# A helical minibinder against a WXG100 protein

The starting design was a 94-residue minibinder made of two helices joined by a short loop. It lay lengthwise against its largely helical target, a WXG100 family type VII secretion target from a Planctomycetota bacterium.

Target sequence: MGQAIVDPAELRRFAGALRKFSDEVVAQMQMVQRQLAGLSSTWRDQEQQKFAEEFEAQLSTFKRFAESTSEYVPYLIRKAERVEEYLQQR

Starting binder sequence: DEEEELEEIEEEEEEILQEIIEKLREFIEGLIGLAKRFIEGAARSPDEDAKEAAEKIIKALYDMEFMGIIFIFYLRQFLERRRRRKEEEEDDDD

Backbone model:
Amino acid sequence: MGQAIVDPAELRRFAGALRKFSDEVVAQMQMVQRQLAGLSSTWRDQEQQKFAEEFEAQLSTFKRFAESTSEYVPYLIRKAERVEEYLQQR
Amino acid sequence: DEEEELEEIEEEEEEILQEIIEKLREFIEGLIGLAKRFIEGAARSPDEDAKEAAEKIIKALYDMEFMGIIFIFYLRQFLERRRRRKEEEEDDDD
């Protein structure tokens, strides 16, 4: 009956999976930053500079992705909960 | 009014989930480009200690790519299950 709308429990599970995924990516990116810092003392050509710049741009892109999803998913959960509450009042 | 609100919610959910998929695809494409550029640049370094660090960096880049592909697959399966439930509701009237 009330299955036409996404179930709040399913959205909460999705939010958890997204946070776990985001945390794992951030951890890997921090590992790359540490390894790159160690490498940059022996790798000093123009390609190293380009890679470092592009990597930091990708890190910024991922942080914006994570921020966007951290705003949108709770919003969706609140909307689904409101619909569920309305249906229960009937 | 109530039916219109439900339709708006469904459209918004679909748009947000599709936007998440698209942004993640763009991120993965960026990681692939990074890996290619890094391999090309690091191949020119003669330092053996740098080779070990380079291997770890390459592995981390590929691991992030793999994780992103798996998460996109998860999202597509989530959307597919949602569409199947909606189709089943439409058939229940028969």

The binder's first helix ran from target Tyr86 past Phe65 and Phe62 to Phe51 and Trp43. Its second helix returned along target Leu36, Val25 and Phe21 toward Phe14. Every structure and binding outcome described here was computed, and none was measured. Each trial applied its mutations to the binder that was the best design so far.

## The contact faces of the two helices

The first trial was Leu34Lys+Arg85His. Leu34 had rested against target Phe51, Glu54, Phe55 and Gln58, while Arg85 formed a salt bridge with target Glu10. The pair was expected to leave the complex about as stable as before, and it was not kept. Lys34 touched only Glu54, His85 lay against target Ala4, and binder Arg37 lost its bridge to Glu54. A new contact between binder Leu31 and target Phe55 may have partly compensated.

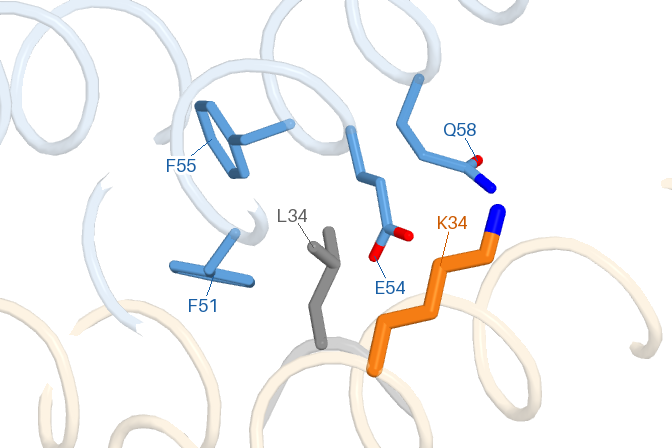
Leu34Lys beside target Phe51, Glu54, Phe55 and Gln58, with the old side chain gray, the new one orange and target residues blue. Only one of the repeated predictions is pictured each time, with dashes for its possible hydrogen bonds; only those that persist from model to model count as bonds in the text.

Leu34Gln+Phe71Asn changed the same leucine along with Phe71, which had covered target Ala17, Leu18 and Phe21. This binder was predicted to bind less readily and had no reliable pose. Since lysine had been tolerated at position 34, suspicion fell more on Phe71Asn, which put a small amide on a hydrophobic patch.

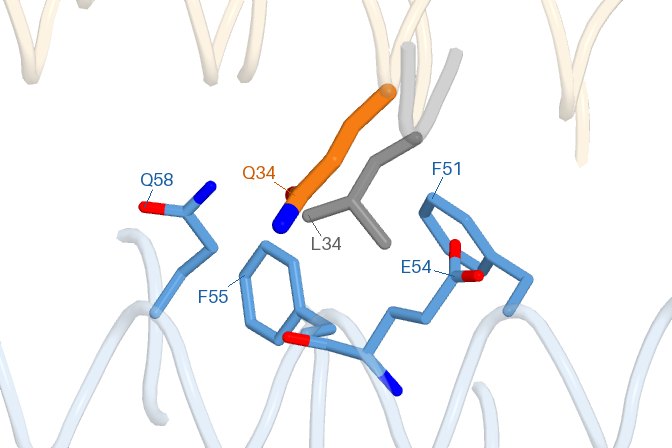
Leu34Gln with target Phe51, Glu54, Phe55 and Gln58.

Next came Ile57Tyr+Glu89Ser. Ile57 had nestled among target Val32, Gln35 and Leu36, and Glu89 had touched target Gln3 and Ala4. In this variant the modelled association was weaker than in the best design so far, and its placement was uncertain. A tyrosine ring may have been too bulky for the isoleucine's site.

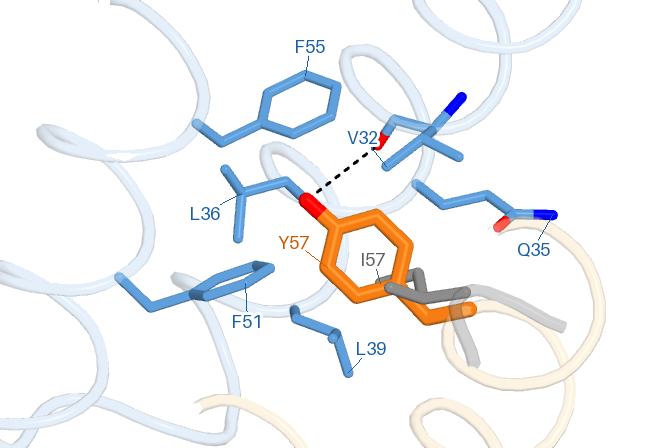
Ile57Tyr among target Val32, Gln35, Leu36, Leu39, Phe51 and Phe55.

Met64Ile+Tyr74Val replaced a methionine lying on target Val25, Gln28 and Met29 and a tyrosine lying on target Ala17. The pair was expected to make little difference to the complex and was set aside. Ile64 retained Val25 and Gln28, whereas Val74 made no lasting contact. Both positions apparently could accept a smaller hydrophobic side chain.

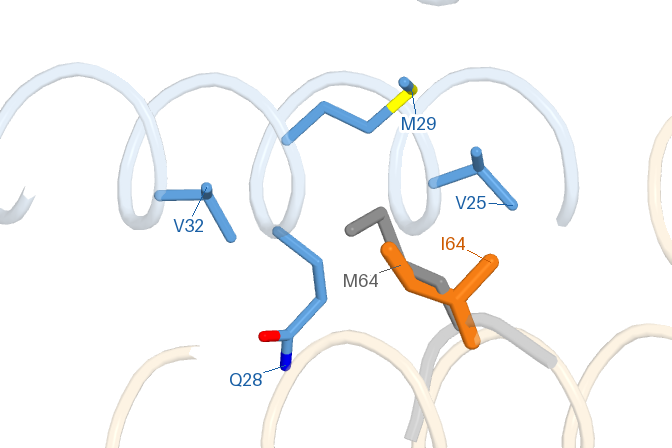
Met64Ile with target Val25, Gln28, Met29 and Val32.

Glu10Asp+Arg37Phe altered a glutamate touching target Ile5 and an arginine salt-bridged to target Glu54. The binder was now predicted to engage less readily, with no dependable pose. Phenylalanine cannot pair with a carboxylate, but that bridge had vanished harmlessly in the first trial. The added ring or the shorter, less helix-friendly aspartate may therefore have mattered more.

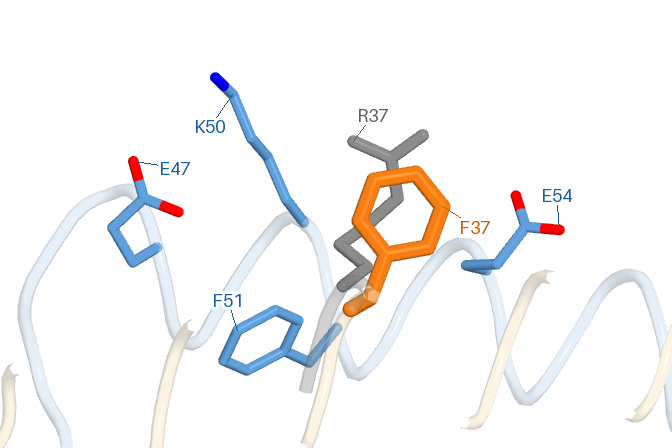
Arg37Phe near target Glu47, Lys50, Phe51 and Glu54.

In Leu31Glu+Ile57Val, the original leucine had only grazed target Gln58, while the isoleucine had met target Val32, Gln35 and Leu36. Computed binding was weaker than for the best design so far, and no clear arrangement emerged. Glu31 plausibly brought charge too near the target's aromatic residues, and valine may have underfilled the site at 57.

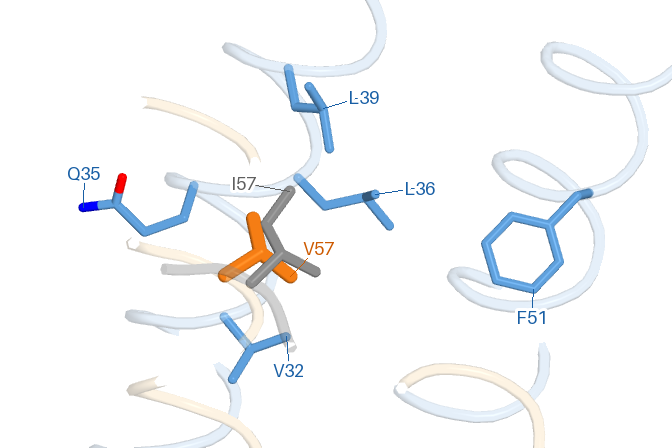
Ile57Val among target Val32, Gln35, Leu36, Leu39 and Phe51.

## Around target Phe21 and Phe65

Phe27Met+Gly68Asn acted on the middle of both helices. Phe27 had pressed against target Val25, Met29 and Phe62, and Gly68 had scarcely reached target Phe21. The pair was expected to strengthen the complex greatly, and this variant became the best design so far.

Met27 lay against target Phe62 and Phe65, and Asn68 against Phe21. Binder Leu31 gained target Phe62 and binder Glu10 gained target Val6, although binder Glu2 lost its hydrogen bond to target Tyr86. Flexible methionine may have fitted between the rings better than phenylalanine, while asparagine filled space that glycine had left empty. The trial could not separate these effects.

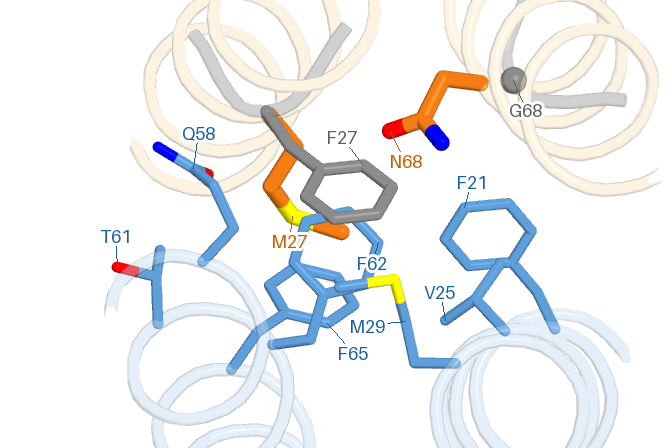
Phe27Met+Gly68Asn with target Phe21, Val25, Met29, Gln58, Thr61, Phe62 and Phe65.

Lys23Arg+Met67His followed. In the updated design, Lys23 touched target Phe65 and hydrogen-bonded to target Ser68 and Tyr72, while Met67 covered target Phe21, Glu24 and Val25. The mutated binder was predicted to bind far less readily. Arg23 kept Phe65 but lost the hydrogen bonds, and His67 gave up Val25 while hydrogen-bonding to Glu24. Preserving the charge at 23 seemingly did not preserve the lysine's geometry.

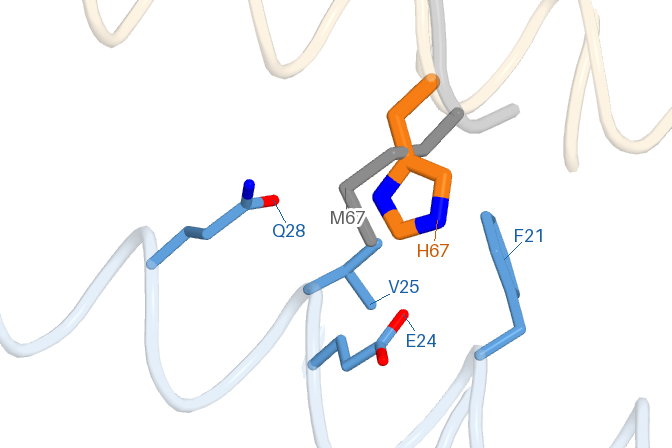
Met67His with target Phe21, Glu24, Val25 and Gln28.

## The first helix and its partners across the interface

Glu5Ala+Glu12Lys changed two acidic residues. Glu5 had formed a salt bridge with target Arg82, and Glu12 had paired with target Lys79 and hydrogen-bonded to target Tyr75. The variant's modelled association was much weaker than that of the best design so far, and it lacked a convincing pose. Removing one negative charge and reversing another probably spoiled the match to this basic patch.

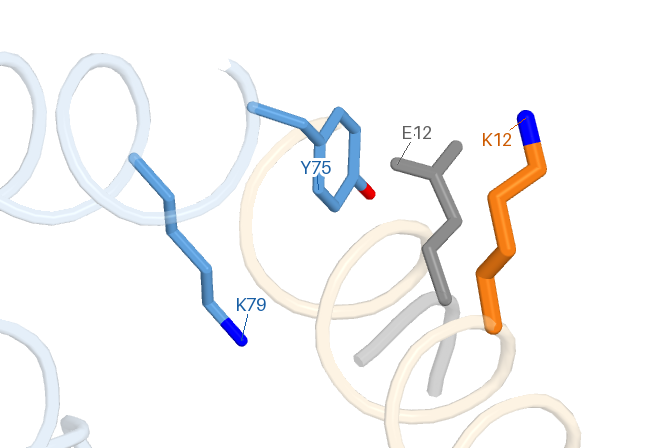
Glu12Lys facing target Tyr75 and Lys79.

Glu5Asp+Glu10Lys again changed the partner of target Arg82, together with the glutamate resting on target Val6. The pair was expected to weaken the complex severely, and its geometry could not be settled. Aspartate may have been too short to reach Arg82, and lysine may have been unwelcome near the same basic region.

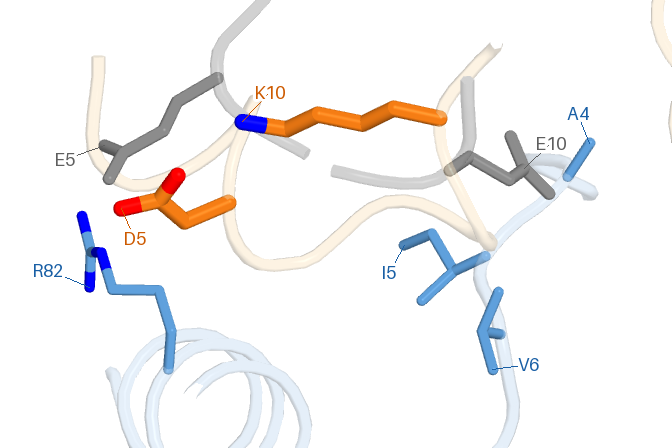
Glu5Asp+Glu10Lys, laid onto the earlier design's pose, with target Ala4, Ile5, Val6 and Arg82.

Lys23Glu+Asn68Ala replaced the lysine that hydrogen-bonded to target Ser68 and Tyr72 and the asparagine touching target Phe21. Predicted binding fell sharply. Glu23 still touched target Phe65 and Ala68 still touched Phe21, but the hydrogen bonds were gone, as was the contact of binder Ile20 with Phe65. Both replacements of Lys23 had now lost those bonds, which suggested that they mattered, although neither was tested alone.

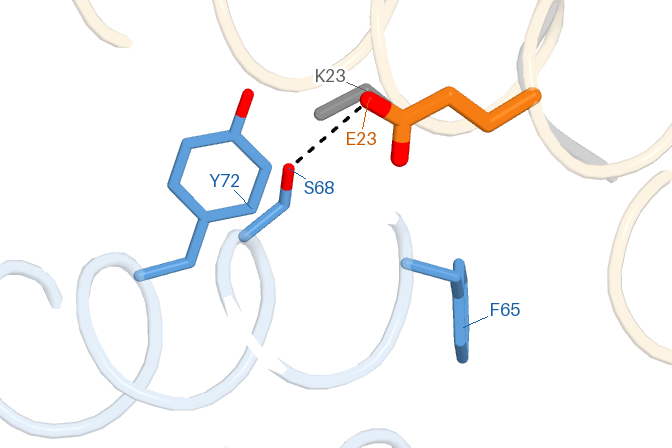
Lys23Glu with target Phe65, Ser68 and Tyr72.

Leu6Thr+Tyr74Arg involved a leucine lying on target Val83 and Tyr86 and a tyrosine lying on target Phe14 and Ala17. Computed affinity was far below that of the best design so far, with no trustworthy pose. Each mutation brought a more polar group to a hydrophobic surface, so either could have been responsible.

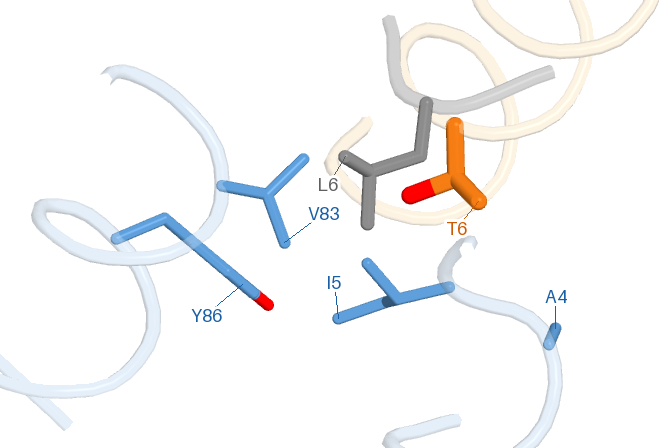
Leu6Thr near target Ala4, Ile5, Val83 and Tyr86.

Leu24Trp+Asp47Val changed a leucine set between target Phe21 and Phe65 and a loop aspartate touching target Thr42. These mutations were expected to destabilize the complex greatly, and the binder found no well-defined position. The large indole probably crowded the aromatic cluster, though valine might also have disturbed the loop.

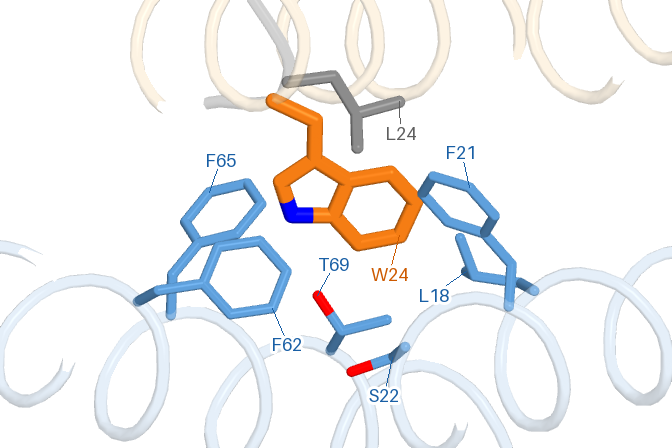
Leu24Trp among target Leu18, Phe21, Ser22, Phe62, Phe65 and Thr69.

Leu6Val+Lys56Leu revisited the leucine on target Val83 and Tyr86 and changed a lysine resting on target Gln35. The binder was predicted to attach much less readily. Val6 merely brushed target Ala4, and Leu56 hardly reached Gln35. Valine, like threonine, is short and branches near the backbone, so position 6 appeared to need leucine's reach as well as its hydrophobicity.

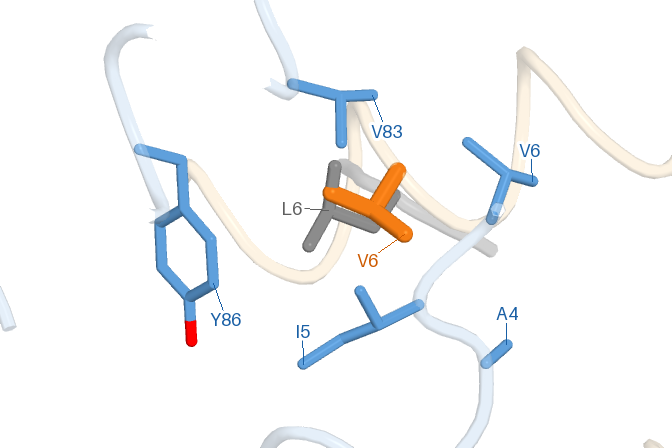
Leu6Val near target Ala4, Ile5, Val6, Val83 and Tyr86.

## The turn and the second helix

Gly41Ile+Met64Ile combined mutations on either side of the loop. Gly41 had made only glancing contact with target Trp43 and Glu47, and Met64 had lain on target Val25, Gln28 and Met29. The variant's modelled association was stronger than that of the best design so far, which it replaced.

Ile41 fitted against target Trp43, Glu47, Gln48 and Phe51, and Ile64 met target Gln28, Met29 and Phe62. Binder Phe38 shifted from Trp43 to target Leu36, and binder Arg44 gained a salt bridge to target Asp45. Filling the gap beside the aromatic rings was a plausible source of the gain. Met64Ile had earlier appeared in a neutral pair, but in a different background, so its share remained unknown.

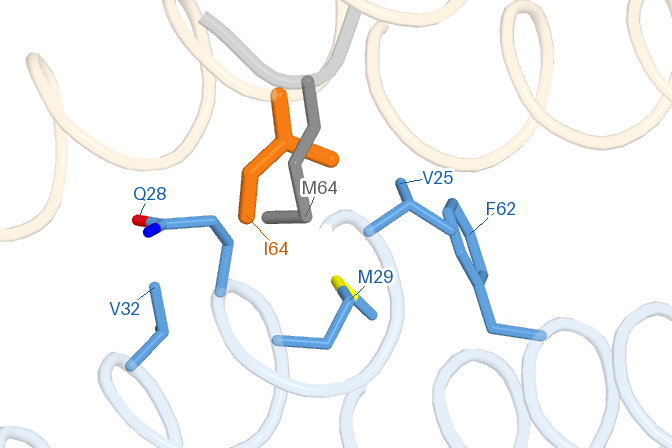
Met64Ile with target Val25, Gln28, Met29, Val32 and Phe62.

Tyr74Arg+Asp92Glu changed the tyrosine on target Ala17 and an aspartate with no persistent target contact. The pair was expected to weaken the complex greatly. Neither new residue held a contact. Asp92Glu was conservative, making the arginine the likelier cause. Because valine had been tolerated at 74, the trouble may have been a positive charge near target Arg13 and Phe14 more than the loss of the ring.

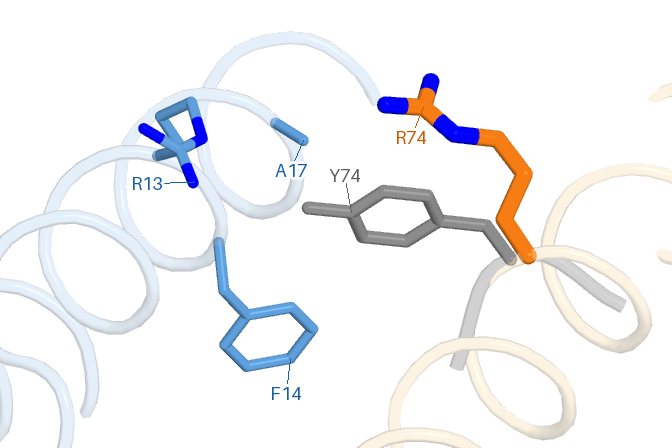
Tyr74Arg near target Arg13, Phe14 and Ala17.

In Glu65Lys+Met67Lys, the glutamate had had no steady partner on the target, while the methionine had covered target Glu24, Val25 and Gln28. The binder was predicted to bind about as before, and the pair was not adopted. Lys65 stayed clear of the target, whereas Lys67 kept Val25 and Gln28 and formed a salt bridge with Glu24. Its long aliphatic stem apparently stood in for methionine, with no net benefit from the charge.

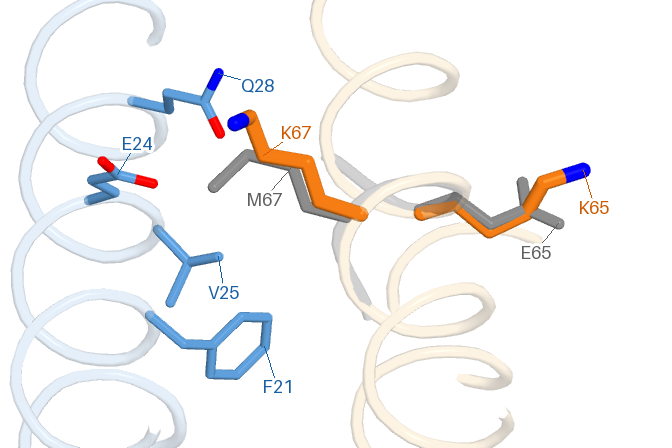
Glu65Lys+Met67Lys with target Phe21, Glu24, Val25 and Gln28.

## The complex as a whole

The best design overall carried Phe27Met+Gly41Ile+Met64Ile+Gly68Asn. It was predicted to bind far better than the starting design, through a confidently modelled interface.

Final binder sequence: DEEEELEEIEEEEEEILQEIIEKLREMIEGLIGLAKRFIEIAARSPDEDAKEAAEKIIKALYDIEFMNIIFIFYLRQFLERRRRRKEEEEDDDD

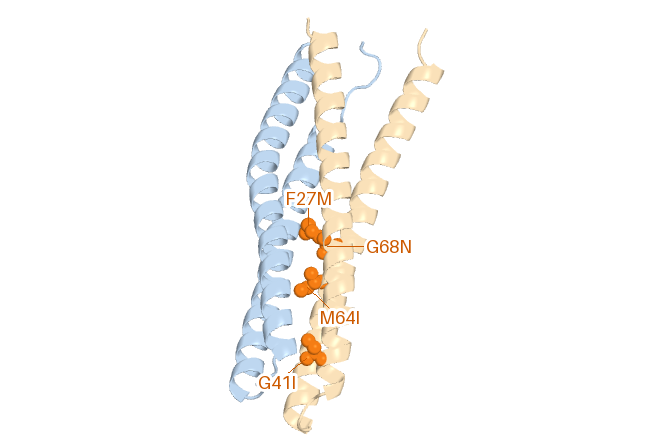
The final complex, with the target pale blue, the binder pale orange and the side chains that differ from the start shown as orange spheres.

The predictions favored a long, closely fitted hydrophobic strip on the binder. Leu6 reached target Val83 and Tyr86, while Ile20, Leu24, Met27 and Leu31 lined the patch around target Phe21, Phe62 and Phe65. Leu34, Phe38 and Ile41 covered target Phe51, with Ile41 also reaching Trp43. On the second helix, Ile57, Ile64 and Phe71 met target Leu36, Met29 and Leu18, respectively. Both gains came from pairs that replaced a glycine facing an aromatic ring and reshaped a hydrophobic side chain.

Along the edges, the models favored binder glutamates at 5 and 12 opposite target Arg82 and Lys79, together with Glu10 and Lys23. Positions 34 and 67 accepted lysine near target glutamates without a predicted gain. Changes to avoid, bearing in mind that all were tested in pairs, included short side chains at 6, large rings at 24 or 57, charge at 31, a small polar residue at 71, arginine at 74 and charge reversals at 10, 12 or 23.